# Antibody Fv variants against a peptidase S24/S26A/S26B/S26C domain-containing protein

Target sequence: MQNAIAINQPIKTSQMLFGSDNINDFGNRVQSCRMEGDSMQPTIEPCEVVAFVDCGGRALTSGIYVYTMDAFGRPCLFIKRIEPLADGSLKIISDNHHYETFTLNTDELKDIKIHGRVVASLAVRRFV

Starting Fv, with heavy (HC) and light (LC) chains each numbered sequentially: VH: QVQLVQSGAEVKKPGASVKVSCKASGYTFTNFRMHWVRQAPGQGLEWMGYINPHDGETKYAQNFQDRVTMTRDTSISTAYMELSRLRSDDTAVYYCARPKVRFKPIQGFHYWGQGTTVTVSS VL: DIVMSQSPSSLSASVGDRVTITCKSSQSLLVSSDGINLLAWYQQKPGKSPKLLIYWASTLESGVPDRFSGSGSGTDFTLTISSLQPEDFATYYCQQYYDDPTFGQGTKLEIK

In silico complex, binder last:
């Protein structure tokens, strides 16, 4: 599914973030995306790159997750703190308190796609 | 259609407690925090706090921290605000209120109950 | 807590007049990353619940007539009614939600 960079020996995200001598339990399964908004401030700043690992498509433990679902009439990617609830609902938490905490009920979760659990973020400072 | 229907007017003496209810319909009650706001006669609006109906998490405004308790009963989609040790200056209309939006910064309170008048007199 | 100050406390005007109400906050309500101000305006008629008019300082809520507008940024905000109608007789409140919500003391608008 993923398109790799078309070079002979691409550098893996896990290697870039954790070093070649310290490829941890995540191995080659680390993916990345860019934080587009401010909803996870100050934990994750806008324009940071987040690294995430496969979680079996489910948010089984409390943590920060990357997911998509339809919002505003189109598929949108979200990075949020999620607390799973006993009835299968998900409590959605923005670390930025200017966003209300809310719950996605099980009917709303039918179209969610959880891409992974966030394990790290990298601040990006541009010089060009 | 979102609707918040509150319990009826109350008359109390100083030192008593009052418990105001707010029954929600037209949406999944546990999806949104419920806020409480009061308004003394001829005065402005004063935020009292919120409850998350799913897990019961609360936050109270500092002025009410020692006297307010917010609870809910999810089986009947109803939030409660109880104010204890009532004083005459607690005479006010008490509102429940709910924001509309998720995934965006807070816009304010789109939905309000009709208000519950509480009169505290000696 | 963020203190919200409205002026004037009351105002008399005639139908068709342009009316302005100001609101000042004790600290900036601007979220620099989004460029939005976390301020709302409400209308309240006697015996009724407040009605949201404007959010993020300048965005008109759905169903609100376009004679209402909001402006300002940081600490200074203005609600404008461009051509006053008889149904606009009410009390108006600003509210911040940058932190725990607080409201201005209100501006009572009376029709001459």
């Amino acid at each position: 599914m993923q398109n790799a960079i078309a070079i002979n020996q691409p550098i893996k995200t896990s290697q870039m973030l954790f070093g070649s001598d310290n490829i941890n339990d995540f191995g080659n399964r680390v993916q990345s995306c860019r934080m587009e908004g401010d909803s996870m401030q100050p934990t994750i700043e806008p324009c940071e790159v987040v690294a995430f690992v496969d979680c079996g498509g489910r948010a089984l433990t409390s943590g920060i997750y990357v997911y998509t679902m339809d919002a505003f009439g189109r598929p949108c990617l979200f990075i949020k703190r999620i607390e799973p609830l006993a009835d299968g609902s998900l409590k959605i938490i923005s670390d930025n308190h200017h966003y209300e905490t809310f719950t996605l009920n099980t009917d709303e979760l039918k179209d969610i796609k959880i891409h992974g659990r966030v394990v790290a973020s990298l601040a990006v400072r541009r010089f060009v | 259609q979102v609707q918040l229907v509150q319990s009826g007017a109350e008359v109390k003496k100083p030192g008593a407690s009052v418990k105001v209810s707010c029954k929600a319909s037209g949406y999944t009650f546990t999806n949104f925090r419920m806020h409480w706001v009061r308004q003394a006669p001829g005065q402005g609006l004063e935020w009292m706090g919120y409850i998350n109906p799913h897990d019961g998490e609360t936050k109270y405004a500092q002025n009410f921290q020692d006297r307010v308790t917010m609870t809910r009963d999810t089986s009947i989609s109803t939030a409660y605000m109880e104010l204890s040790r009532l004083r005459s200056d607690d005479t006010a209309v008490y509102y429940c209120a709910r924001p509309k939006v998720r995934f965006k910064p807070i816009q304010g309170f789109h939905y309000w109950g009709q208000g519950t008048t509480v009169t505290v007199s000696s | 807590d963020i203190v919200m100050s409205q002026s004037p406390s009351s105002l008399s005007a005639s139908v068709g007049d342009r009316v302005t109400i100001t609101c000042k906050s004790s600290q900036s309500l601007l979220v620099s990353s989004d460029g939005i101000n976390l301020l709302a305006w409400y209308q309240q008629k006697p015996g009724k619940s407040p009605k949201l008019l404007i959010y993020w300082a300048s965005t008109l809520e759905s169903g609100v007539p376009d004679r209402f507008s909001g402006s300002g940024s940081g600490t200074d905000f203005t609600l404008t009614i461009s051509s006053l109608q008889p149904e606009d007789f009410a009390t108006y409140y600003c509210q911040q939600y940058y932190d725990d919500p607080t409201f201005g003391q209100g501006t009572k608008l009376e029709i001459k």

All structures and outcomes here are computed predictions, and none has been confirmed by experiment.

## Heavy-chain contacts around target K91, E100 and E108

The first variant is HC R33→Y, in CDR-H1, where the arginine only grazes target E100 and T101. If you make this mutation, predicted binding drops sharply, so the starting design remains the current lead. The variant has no reliable placement on the target. Such light contacts hardly explain the loss, although a positive charge near E100 may matter.

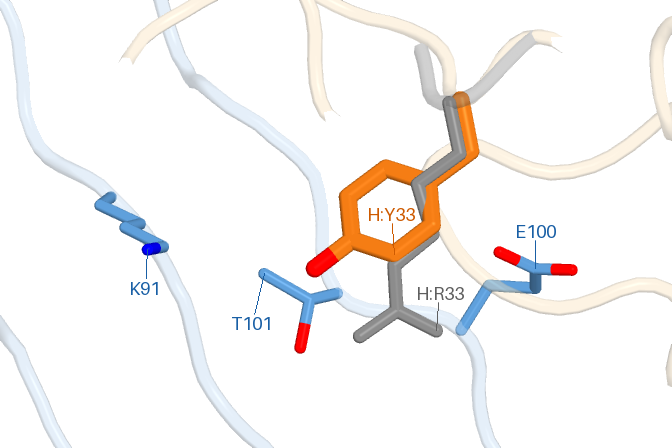
HC R33→Y overlaid on the lead's pose, with the old side chain in gray, the new one in orange and target K91, E100 and T101 in blue. In every panel, a dashed line is a polar contact in that particular model; the discussion ignores those that don't recur across predictions.

HC R102→Y replaces a CDR-H3 arginine that rests against target F102, hydrogen-bonds to the T103 backbone and forms a salt bridge with E108. Introduced into the binder, it gives a predicted affinity that is severely compromised. No dependable complex emerges. Tyrosine could still lie against a phenylalanine, but it cannot form the salt bridge, which is a likely cause.

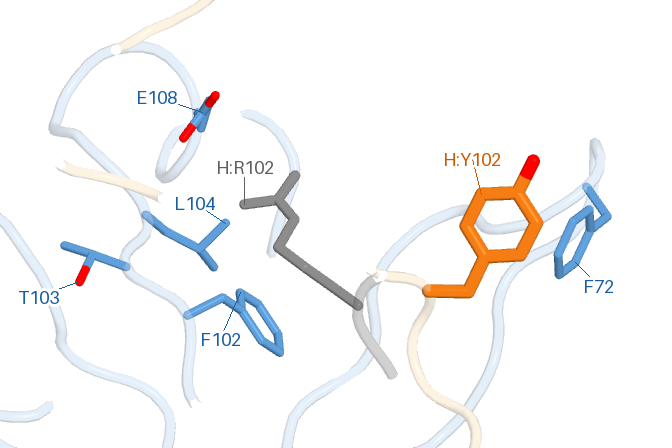
HC R102→Y beside target F102, T103 and E108.

HC E57→Y, in CDR-H2, changes a glutamate that pairs with target K91. Relative to the current lead, this variant is predicted to bind far worse. Its position on the target is uncertain, and the result suggests that K91 favors a negative partner here over a bulky neutral ring.

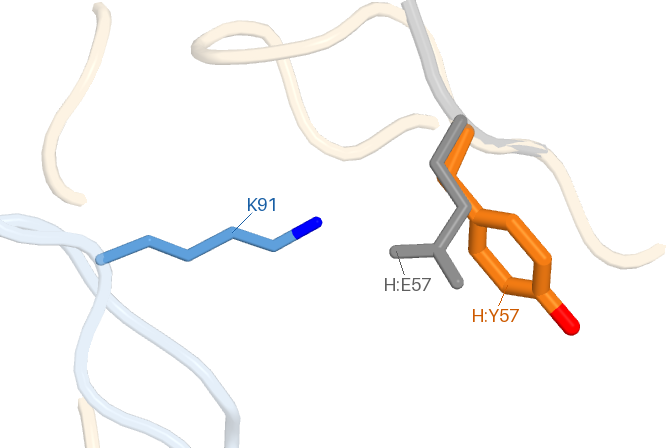
HC E57→Y near target K91, overlaid on the lead's pose.

HC R33→K puts a different basic residue at the position that brushes target E100 and T101. The binder with this mutation is predicted to underperform the current lead by a wide margin, and it cannot be placed with confidence. Positive charge alone therefore seems insufficient. Arginine's reach and its flat, hydrogen-bonding guanidinium group may be what both lysine and tyrosine lack.

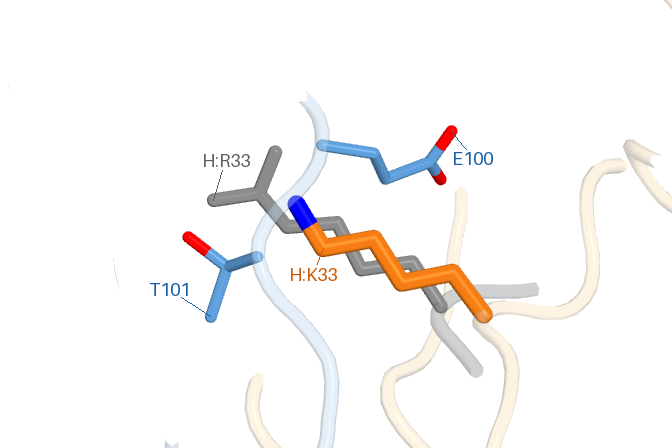
HC R33→K beside target E100 and T101.

HC R33→T + HC H35→Y changes the same arginine along with a histidine that hydrogen-bonds to target E100. Swap in this pair and the Fv ends up a much weaker predicted binder, with no trustworthy pose. Losing the arginine could be enough to explain this, so the effect of the tyrosine is unknown.

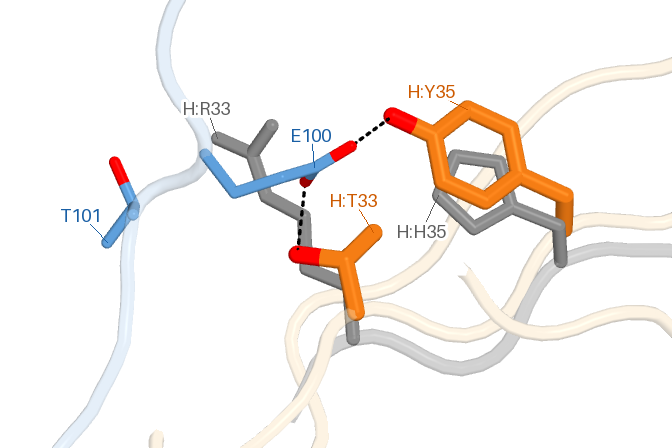
HC R33→T + HC H35→Y beside target E100 and T101.

## The target loops at D38, H98 and Y99

HC P105→L + LC Y98→Q alters both CDR3 loops. The proline sits against target Y99, while the tyrosine leans on target H98 and makes backbone hydrogen bonds with H97 and H98. After these mutations, the binder is expected to bind much more loosely. No reliable structure shows the new contacts. Lost loop rigidity and lost aromatic packing are both plausible causes, and this variant cannot separate them.

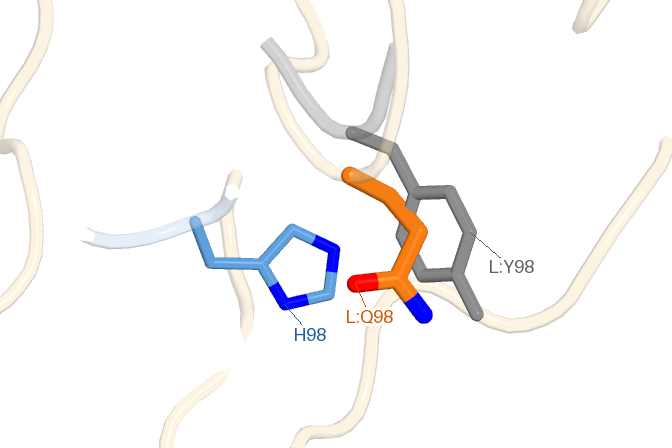
LC Y98→Q beside target H98.

LC S33→Y, in CDR-L1, replaces a serine that touches and hydrogen-bonds to target D38. If you make this mutation, predicted binding rises greatly, and the variant becomes the current lead. The tyrosine gives up that hydrogen bond but spreads across target G37, D38 and P46. Glycine and proline offer surfaces that a flat ring can cover, and the broader contact probably outweighs the lost bond.

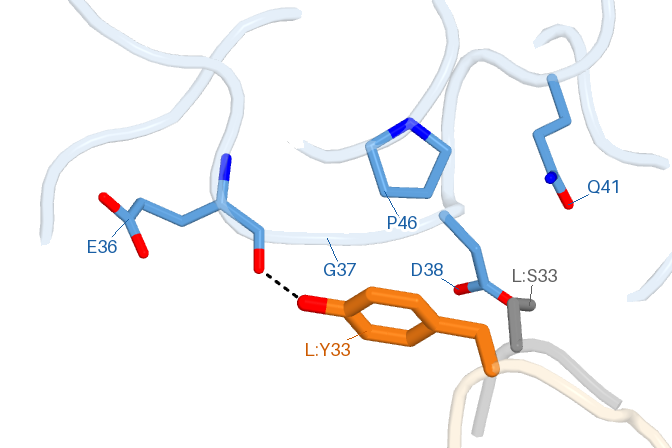
LC S33→Y with nearby target residues, including G37, D38 and P46.

HC P105→Q changes only the proline that lies against target Y99. Introduced into the new lead, it gives a much poorer computed affinity and leaves the binding geometry unresolved. Glutamine presumably removes proline's restraint on the loop without adding an interaction that compensates.

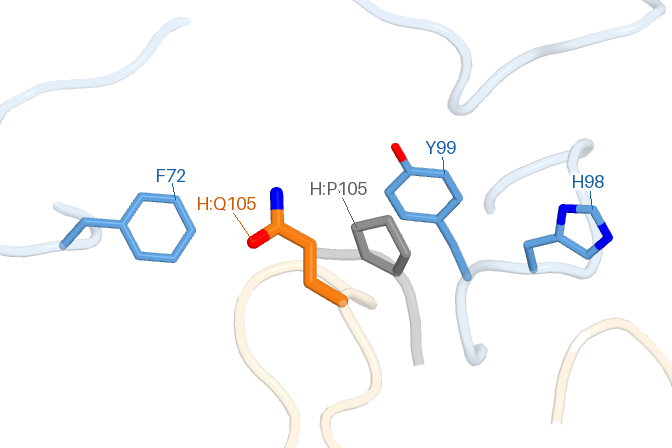
HC P105→Q near target F72, H98 and Y99, overlaid on the lead's pose.

HC N52→D + HC P105→K replaces that proline again, together with a CDR-H2 asparagine at the edge of contact with target K91 and T101. Relative to the current lead, the pair is predicted to bind better, and both mutations carry forward. HC D52 forms a salt bridge with target K91. HC K105 forms another with target D38, lies along H98 and Y99, and hydrogen-bonds to Y99. Lysine's charge may supply the compensation that glutamine lacks, though the gain cannot be assigned to either mutation alone.

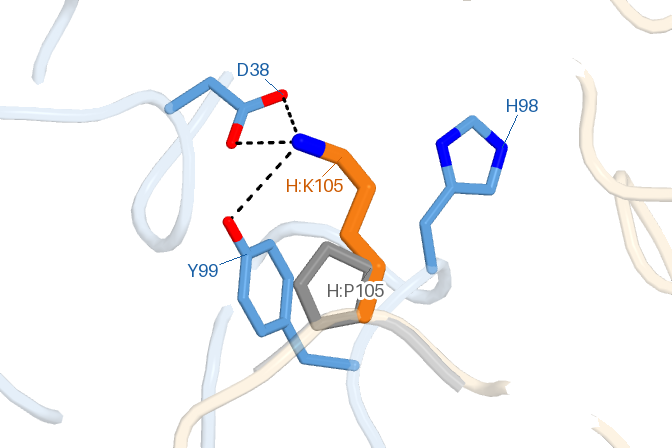
HC P105→K beside target D38, H98 and Y99.

## The aromatic patch and the target segment from H97 to E108

HC N31→M + HC F103→P affects two neighboring contact areas. The asparagine pairs its backbone with that of target T103 and hydrogen-bonds to E108, and the phenylalanine nestles among target F72, F78 and F102. The binder with both mutations underperforms the current lead in the prediction.

HC M31 keeps the backbone pairing but merely rests against target E108, and HC P103 retains F78 and F102 while losing F72. The hydrogen bonds from HC T28 to target N105 and from HC R102 to the target T103 backbone also disappear. Reduced aromatic contact and a weakened polar network may both contribute.

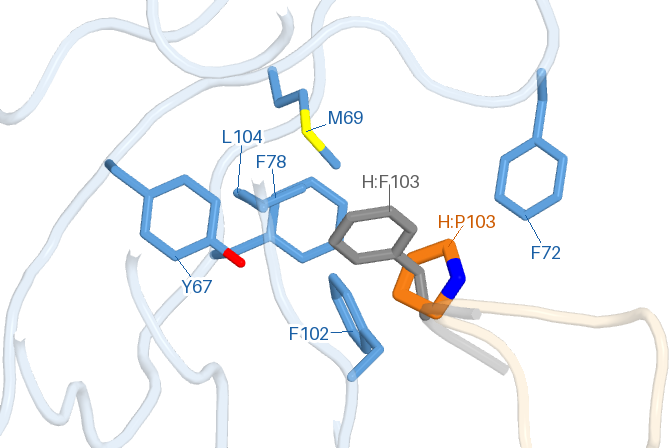
HC F103→P among target residues including F72, F78 and F102.

HC K104→F + HC K105→P replaces adjacent CDR-H3 lysines, the first touching target F72 and the second engaging D38, H98 and Y99. Swap in these residues and the Fv ends up a far weaker binder in the model. HC F104 still meets target F72, but the restored proline touches only Y99. A new salt bridge between HC R33 and target E100 does not make up the difference. The result fits an important role for HC K105, although the phenylalanine may have its own cost.

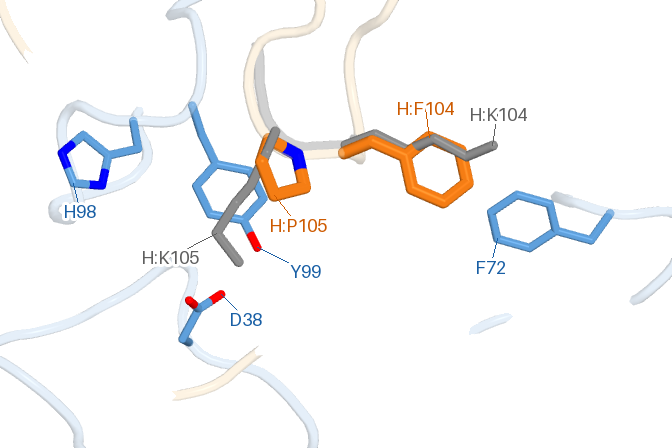
HC K104→F + HC K105→P beside target D38, F72, H98 and Y99.

HC I106→L + LC V31→D centers on target H98. The isoleucine shares a backbone hydrogen bond with H98 and lies along H98, Y99 and E100, while the valine only skims target D38 and H98. After this pair, the binder is predicted to bind more loosely.

The leucine preserves the isoleucine's contacts. LC D31 gains a hydrogen bond to target H98 but sits close to the equally negative D38, and HC K105 loses its hydrogen bond to target Y99. Charge repulsion is a reasonable explanation, but neither mutation is tested alone.

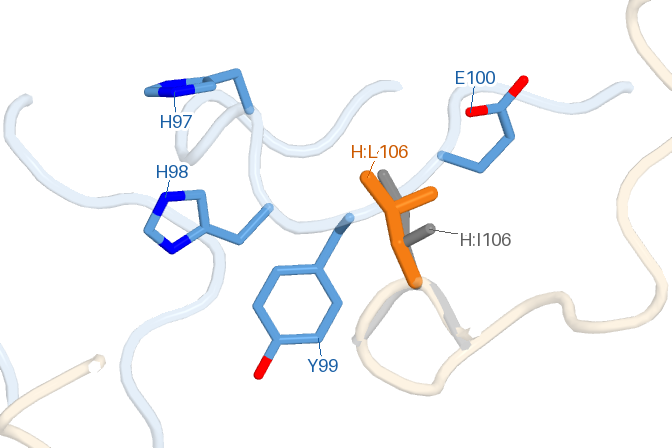
HC I106→L beside target H97, H98, Y99 and E100.

HC T28→V + LC Y98→A removes a threonine that hydrogen-bonds to target N105 and the ring that covers target H98. If you make both mutations, predicted binding falls steeply, and no credible pose remains. Valine lacks threonine's hydroxyl, and alanine is too small to replace the ring. Both variants lacking LC Y98 fare badly, which suggests that the ring matters, though each carries a second mutation.

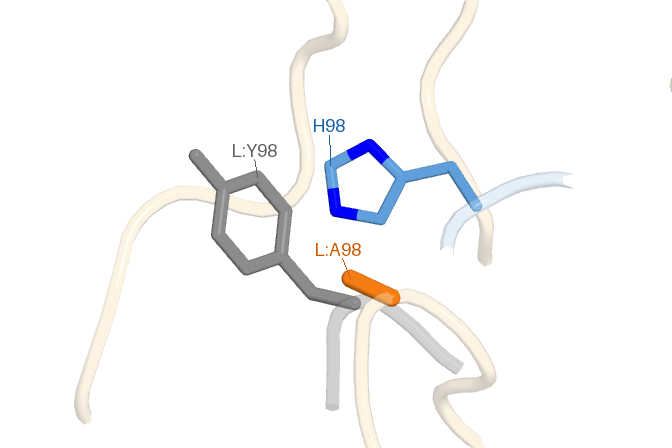
LC Y98→A near target H98, overlaid on the lead's pose.

HC P99→R + HC F103→Y changes a CDR-H3 proline that touches target E100 and the phenylalanine set among target F72, F78 and F102. Introduced into the binder, the pair gives an improved predicted affinity, and the variant becomes the current lead.

HC R99 stays against target E100 and adds a salt bridge to it. HC Y103 leaves target F72, keeps F78 and F102, reaches Y67, M69 and K80, and hydrogen-bonds to Y67. Arginine complements an acidic residue, and tyrosine adds a polar tip while keeping an aromatic ring, so either or both could account for the gain.

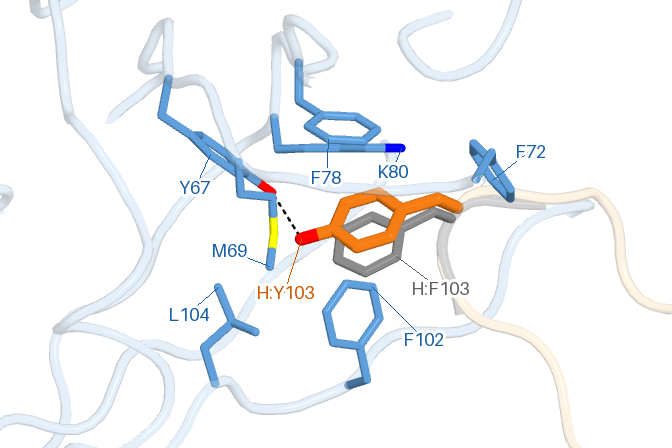
HC F103→Y among target residues including Y67, M69, F78, K80 and F102.

## The interface as a whole

This lead is the best design overall and is predicted to bind far better than the start. It carries HC N52→D + HC P99→R + HC F103→Y + HC P105→K + LC S33→Y.

Final sequence: VH: QVQLVQSGAEVKKPGASVKVSCKASGYTFTNFRMHWVRQAPGQGLEWMGYIDPHDGETKYAQNFQDRVTMTRDTSISTAYMELSRLRSDDTAVYYCARRKVRYKKIQGFHYWGQGTTVTVSS VL: DIVMSQSPSSLSASVGDRVTITCKSSQSLLVSYDGINLLAWYQQKPGKSPKLLIYWASTLESGVPDRFSGSGSGTDFTLTISSLQPEDFATYYCQQYYDDPTFGQGTKLEIK

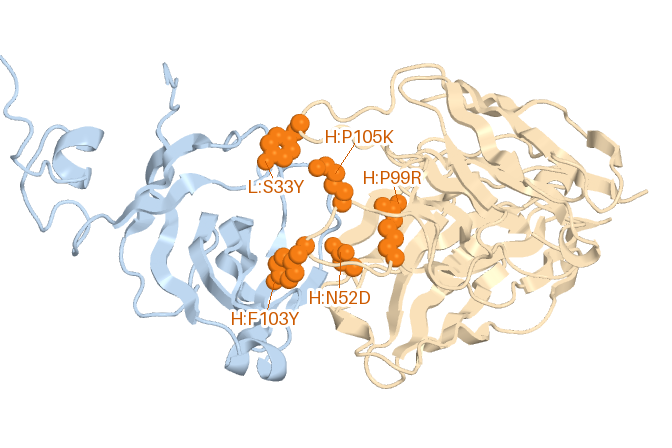
The final complex, with the target in pale blue, the binder in pale orange and side chains that differ from the start as orange spheres.

The predictions favor a binder that matches the target's charges site by site. Acidic residues at HC 52, 55 and 57 surround target K91, while HC R99, R102 and K105 pair with target E100, E108 and D38, respectively. Arginine is preferred at HC 33, where it touches target E100 and hydrogen-bonds to T101 in the final model. Beside it, HC H35 hydrogen-bonds to target E100.

They also favor tyrosines at LC 33 over target G37, D38 and P46, at HC 103 in the aromatic patch, and at LC 98 against target H98. Only the first is supported by a single mutation. Backbone hydrogen bonds from HC N31 to target T103 and from HC I106 to target H98 hold the loops along the target.

The clearest changes to avoid are replacing HC R33, even with lysine, trading HC E57 or HC R102 for tyrosine, and putting glutamine at HC 105. Paired mutations also caution against removing the rings at HC 103 and LC 98, giving up HC K105, or placing an acid at LC 31 beside target D38.